User: What is the starting design, and how does it sit on its target?

Advisor: It is a nanobody against a nuclear transport factor 2 family protein from Acidimicrobiia.

Target: MTTDTTTTTTPAVDTSVVDAYLATWNETDPAARAELIERSLGADLWYRDPMLEADGLEAYDAMIAAVQAQFPGLVMRRTSDVDAHRDLVRFTWALDAPGAEPTIAGLDVAKFDADGRLHRIIGFVGEDVPGR

Starting nanobody: QVQLVESGGGLVQPRGSLRLSCAASGFDFRLYWISWYRQAPGKEREMVSTILGDSPWTNYSDSVKGRFTISRDNAKNTVYLHMNSLKPEDTAVYYCNAFHGSDTPWGQGTQVTVSS

Computed backbone of the complex, before any changes:
Amino acid sequence: MTTDTTTTTTPAVDTSVVDAYLATWNETDPAARAELIERSLGADLWYRDPMLEADGLEAYDAMIAAVQAQFPGLVMRRTSDVDAHRDLVRFTWALDAPGAEPTIAGLDVAKFDADGRLHRIIGFVGEDVPGR
Amino acid sequence: QVQLVESGGGLVQPRGSLRLSCAASGFDFRLYWISWYRQAPGKEREMVSTILGDSPWTNYSDSVKGRFTISRDNAKNTVYLHMNSLKPEDTAVYYCNAFHGSDTPWGQGTQVTVSS
Repeated sequence: MTTDTTTTTTPAVDTSVVDAYLATWNETDPAARAELIERSLGADLWYRDPMLEADGLEAYDAMIAAVQAQFPGLVMRRTSDVDAHRDLVRFTWALDAPGAEPTIAGLDVAKFDADGRLHRIIGFVGEDVPGR
Repeated sequence: QVQLVESGGGLVQPRGSLRLSCAASGFDFRLYWISWYRQAPGKEREMVSTILGDSPWTNYSDSVKGRFTISRDNAKNTVYLHMNSLKPEDTAVYYCNAFHGSDTPWGQGTQVTVSS
């Protein structure tokens, strides 16, 4: 009953990769953001949320830069633990900005590639999106 | 074709009110961040207010917070800027902008003039 520890090993998910991805939304310096992107995202990235999309890292970086230019001062933060199984992760987030109300909340589902980077990211937006 | 048309500008007295409209065609407002910007002669275009299409989220610049209100009517595919307590400093051409990834259409602008 309690002897199943060899079959209950924690999935090999490095949550620092998820936090590096989320940090790309906060990093306004292009060189520093490029380093976060390289650390967290695979070259064949497929990103989709209700308003935005990007294929590949150059498109992703341009998307982030455009969002930051349109809405200065946005701050992304993770609001749940990273829920993981196999090579998939799920987590909730909040996006705040000066002068903006209420906070935007959402949930991402993402997939790691063989190199340990996220290469499929699917976002949902809503205040009632369940967290852990 | 995505098109944005602003209307409702005009001449108004200080402390007066005005409502601007941004009517969209060719796309669904619910998928876009819709912003009002303004540009006074010789100045850079500045953000005034933003609304996220299918969300209660709104954003206001410090210079207009408490005086301006952004709202939407999804049935009419239209965003409004309700401007109250107008000041001469609010004189500008007001532009509507839609942001959806790489697609950032702008309207032609509508002039607002607050007499000094």

Numbering runs sequentially along each chain, not by an antibody scheme. All structures and binding changes here come from a computational model, not from measurement.

The nanobody's CDR2 lies along the target's Gly99–Ile104 stretch, making backbone hydrogen bonds. CDR3 covers the target's Met51, Leu52, Ala66 and Val67, while the binder's Ser35, Tyr37 and Asn97 hydrogen-bond to Gln70 on a target helix.

User: What happens when the binder takes W33I, W57T and H100K?

Advisor: Trp33 in CDR1 rests on the target's Phe71, and Trp57 in CDR2 on Phe71, Ala100 and Ile104. His100 in CDR3 touches Met51 and hydrogen-bonds to its backbone. The mutant is a better predicted binder and becomes the baseline. Ile33 meets the target's Met51 and Leu52, Thr57 hydrogen-bonds to the Pro102 backbone, and Lys100 bonds to the backbones of Pro50 and Glu53. Shedding two bulky rings may let the loops settle closer, though no substitution is isolated.

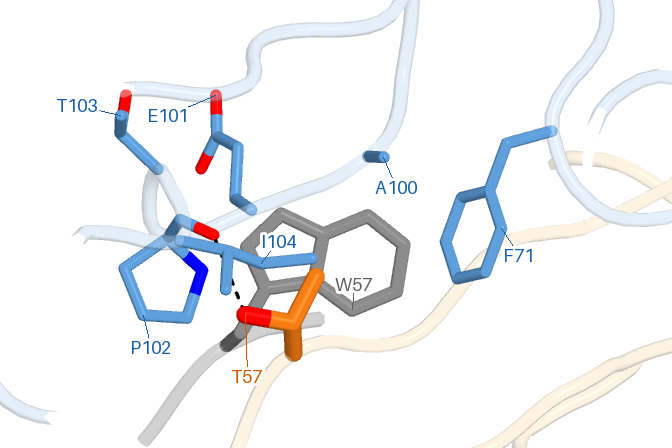
W57T near Phe71, Pro102 and Ile104, with the old side chain gray, the new one orange and target residues blue. Only one of the repeated predictions is pictured each time, with dashes for its possible hydrogen bonds; a bond that most other predictions lack is treated as absent in the text.

User: What about D54H with F99L?

Advisor: Asp54 in CDR2 touches the target's Met51; Phe99 in CDR3 contacts its Leu52, Met63 and Ala66. Predicted affinity increases, so both are carried forward. His54 spans Pro50 and Met51, Leu99 meets the target's Leu52, Ala66 and Gln70, and the binder's Ser35 regains a Gln70 hydrogen bond lost in the previous mutant. Removing a charge beside nonpolar residues could help, as could a smaller side chain against the helix.

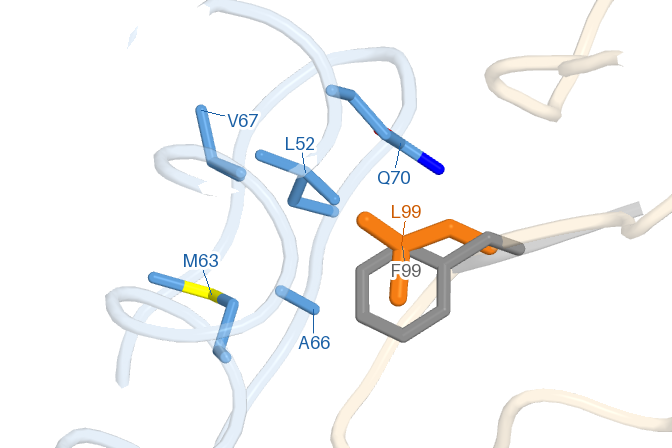
F99L beside the target's Leu52, Met63, Ala66 and Gln70.

User: And S55R with L99Y?

Advisor: Ser55 in CDR2 grazes the target's Val125, and Leu99 sits against its Leu52, Ala66 and Gln70. This mutant comes out far behind in the prediction. Arg55 gains a hydrogen bond to the Val125 backbone, but both Tyr99 and the binder's Ser35 lose touch with Gln70. The larger ring may push the helix away.

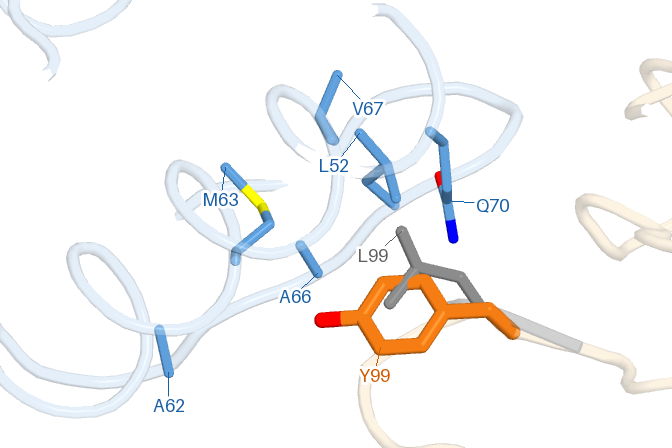
L99Y among the target's Leu52, Ala66 and Gln70.

User: How do H54F and L99I fare?

Advisor: His54 lies on the target's Pro50 and Met51, with Leu99 still against the helix. The pair is expected to reduce affinity sharply. Phe54 and Ile99 keep the same partners, and Ile99 adds Val67, so the contacts don't explain the drop. Histidine's polarity or leucine's shape may matter.

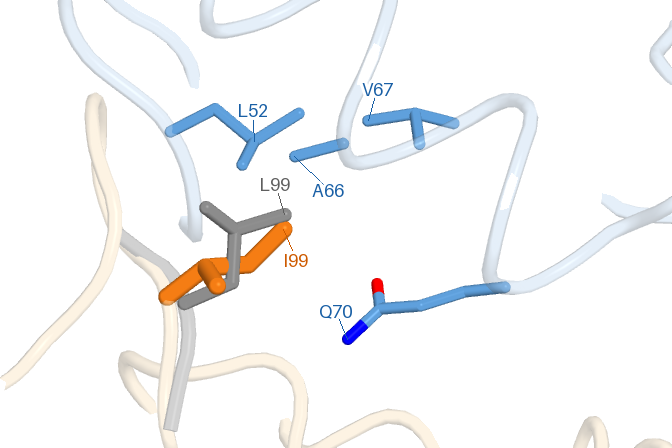
L99I with the target's Leu52, Ala66, Val67 and Gln70.

User: What do R30Y, L31Q and T57D do?

Advisor: In CDR1, Arg30 brushes the target's Met51, and Leu31 its Pro50 and Met51. Thr57 contacts Glu101, Pro102 and Ile104, with a hydrogen bond to the Pro102 backbone. The predicted effect is strongly negative. Tyr30 and Gln31 stay peripheral, while Asp57 keeps only Ile104. Aspartate, normally unable to donate that hydrogen bond and placed near the acidic Glu101, is the likeliest cause.

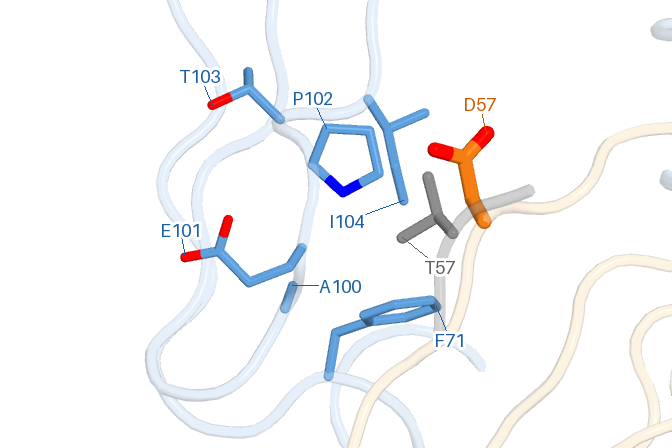
T57D next to the target's Glu101, Pro102 and Ile104.

User: What about L31S with Y32R?

Advisor: Both CDR1 residues skim the target's Met51, and Leu31 also Pro50. The mutant comes out ahead in the prediction and is the new baseline. Ser31 and Arg32 remain marginal, but the binder's His54 now reaches Val125. The benefit may be indirect, with polar side chains suiting this exposed rim.

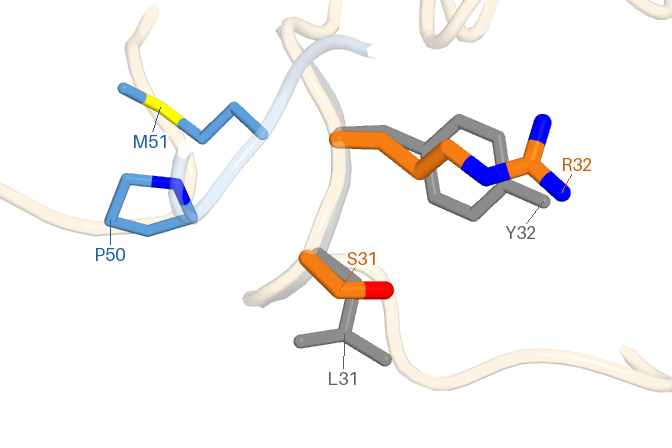
L31S and Y32R near the target's Pro50 and Met51.

User: And L52N with T57V?

Advisor: The binder's Leu52, in CDR2, nestles among the target's Met51, Phe71 and Ile104, while Thr57 holds the Pro102 backbone. This is a much poorer predicted binder, with no reliable placement on the target. Any explanation is tentative, but asparagine brings polarity to a hydrophobic patch and valine lacks threonine's hydroxyl.

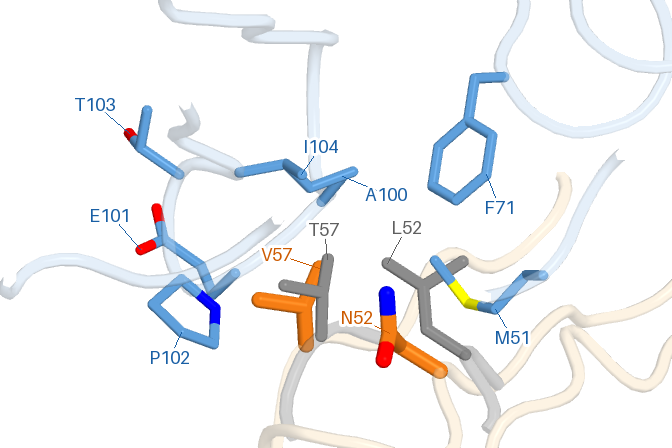
T57V and L52N, overlaid on the earlier design's pose, near the target's Met51, Phe71, Pro102 and Ile104.

User: How about L52F with N97R?

Advisor: The binder's Leu52 occupies that same patch, and Asn97 in CDR3 only just reaches the target's Gln70. Predicted affinity decreases steeply. Phe52 keeps leucine's partners and Arg97 finds no lasting contact. Elsewhere, the binder's Lys100 loses its backbone bond to Glu53, and His54 leaves Met51. Extra bulk at either position may shift the fit.

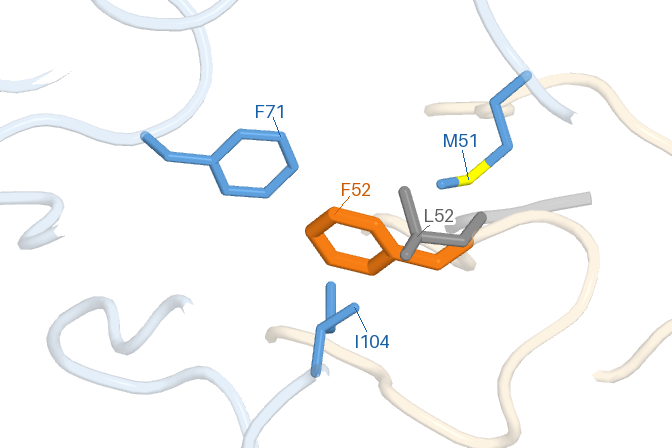
L52F against the target's Met51, Phe71 and Ile104.

User: What follows from R32A and K100Y?

Advisor: Arg32 grazes the target's Met51; Lys100 lies against Glu53, their backbones hydrogen-bonded. These substitutions are expected to reduce affinity greatly. Ala32 has no stable contact, Tyr100 merely brushes Pro50 and Met51, and the binder's His54 loses Met51 and Val125. Giving up the Glu53 pairing probably contributes.

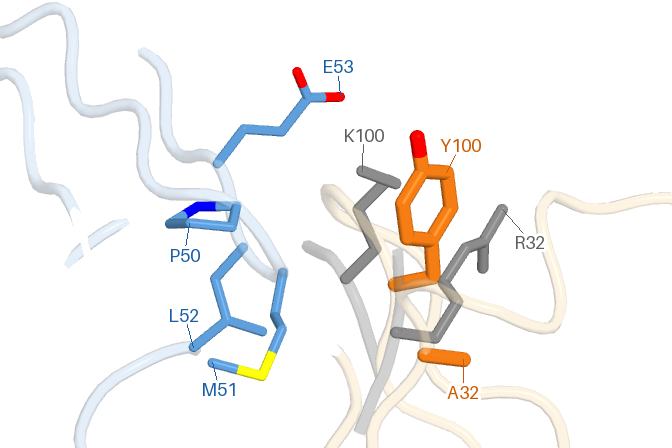
K100Y and R32A with the target's Pro50, Met51 and Glu53.

User: What about R30Y, T50A and L99K?

Advisor: Arg30 skims the target's Pro50 and Met51, Thr50 in CDR2 rests on Gln70 and Phe71, and Leu99 contacts the target's Leu52 and Ala66. The mutant falls far behind in the prediction, and its binding position is uncertain. Plausibly, lysine brings charge into a nonpolar site while alanine leaves a gap.

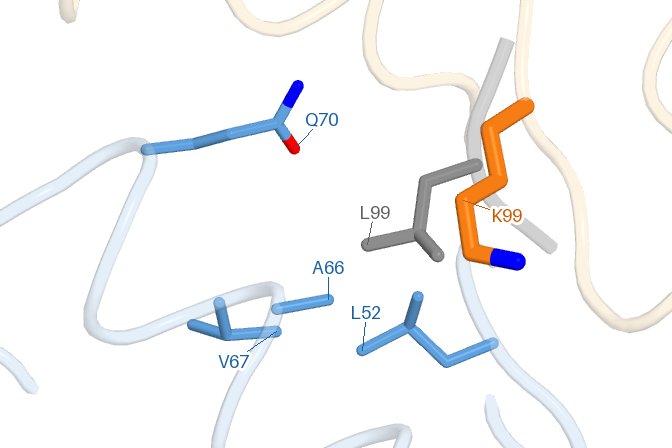
L99K near the target's Leu52, Ala66, Val67 and Gln70.

User: And R32A with K100D?

Advisor: Again, Arg32 sits at the edge of the target's Met51 and Lys100 pairs with Glu53. The predicted effect is heavily negative. Ala32 loses contact, Asp100 only grazes Met51, and the binder's His54 leaves Val125. Neither aspartate nor tyrosine holds Glu53, suggesting a preference for positive charge, though R32A accompanies both.

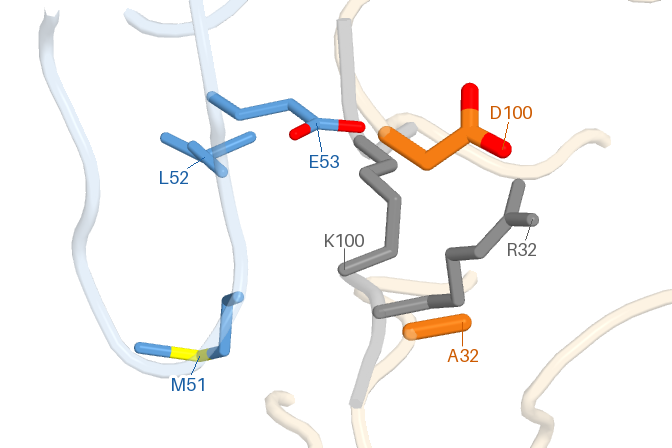
K100D and R32A beside the target's Met51, Leu52 and Glu53.

User: How do I33F and P56D compare with the baseline?

Advisor: Ile33 touches the target's Met51 and Leu52, and Pro56 in CDR2 leans on Pro102. The mutant is a poorer predicted binder. Phe33 adds Val67 and Phe71, but Asp56 barely reaches Glu101 and Pro102. Trading a rigid proline for an acid near Glu101 may outweigh the added packing, or the ring may crowd the site.

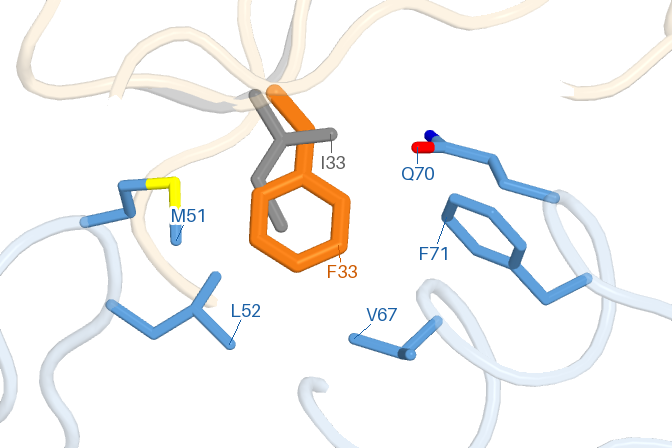
I33F among the target's Met51, Leu52, Val67 and Phe71.

User: What about R32N with S35T?

Advisor: Arg32 brushes the target's Met51, while Ser35 in CDR1 touches and hydrogen-bonds to Gln70. Predicted affinity decreases markedly. Thr35 keeps both interactions, and Asn32 makes no lasting contact. As with every replacement of Arg32, the binder's His54 loses Val125, so the arginine may help position CDR2.

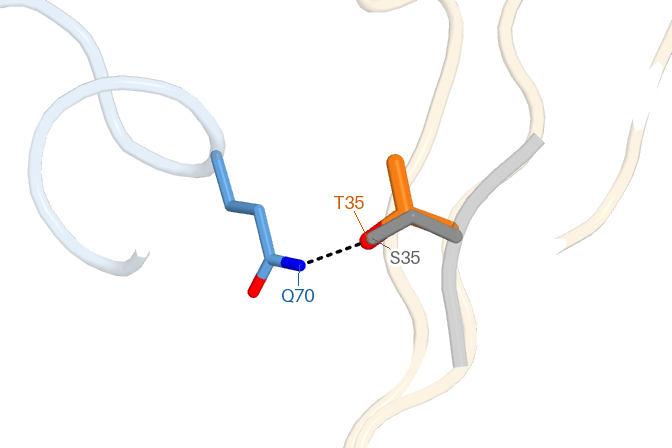
S35T beside the target's Gln70.

User: And F29V with T104N?

Advisor: Neither Phe29 in CDR1 nor Thr104 in CDR3 steadily touches the target. The pair is expected to enhance affinity and joins the baseline. Val29 and Asn104 also stay clear, but the binder's Lys100 gains a salt bridge to Glu53, perhaps through a small adjustment of the loops.

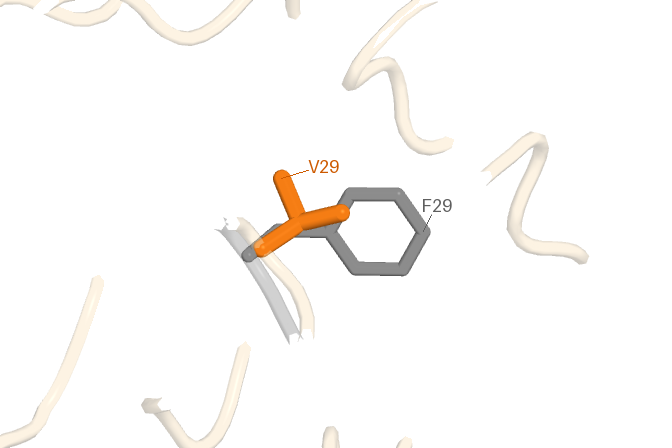
F29V, with no target residue close enough to be drawn.

User: What do L52I and L99F do?

Advisor: The binder's Leu52 contacts the target's Met51, Phe71 and Ile104, and Leu99 the target's Leu52 and Ala66. The mutant is a far poorer predicted binder. Ile52 keeps those partners and Phe99 adds Met63, but the binder's Ser35 loses its Gln70 hydrogen bond and His54 leaves Pro50 and Met51. The echo of Tyr99 suggests that a ring here disturbs the fit, although isoleucine may share the blame.

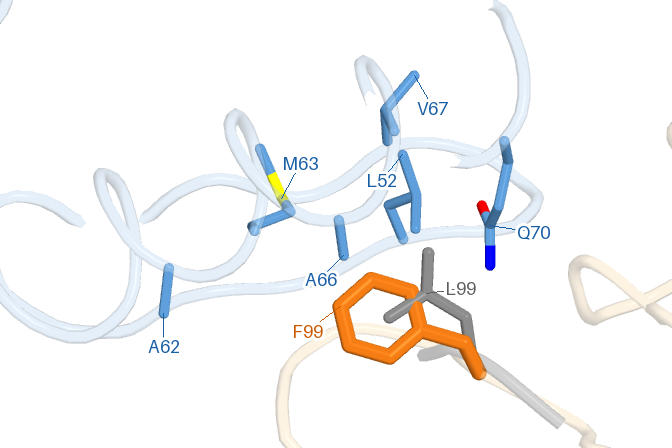
L99F with the target's Leu52, Met63, Ala66 and Gln70.

User: Which design is best overall?

Advisor: The baseline carrying F29V, L31S, Y32R, W33I, D54H, W57T, F99L, H100K and T104N. It is a far better predicted binder than the start, with a confidently modelled interface.

Final nanobody: QVQLVESGGGLVQPRGSLRLSCAASGFDVRSRIISWYRQAPGKEREMVSTILGHSPTTNYSDSVKGRFTISRDNAKNTVYLHMNSLKPEDTAVYYCNALKGSDNPWGQGTQVTVSS

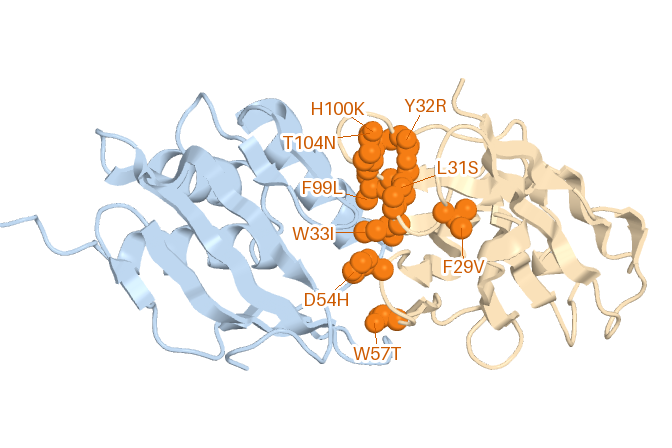
The final complex, with the target pale blue, the binder pale orange and side chains that differ from the start as orange spheres.

User: What does this target want from a binder?

Advisor: The predictions favor medium-sized aliphatic side chains on its hydrophobic face: binder Ile33 and Leu52 around the target's Met51, and Leu99 against the target's Leu52 and Ala66. They also favor well-placed polar partners: Ser35 for Gln70, Thr57 for the Pro102 backbone and a positive Lys100 for Glu53. The binder's Thr50, His54 and Pro56 complete the packing, with Arg32 possibly giving indirect support.

They disfavor acids at binder positions 56, 57 and 100, and rings, polar groups or even isoleucine in place of the leucines at 52 and 99. Because the substitutions come in groups, each preference is an inference, and an added contact alone does not promise higher predicted affinity.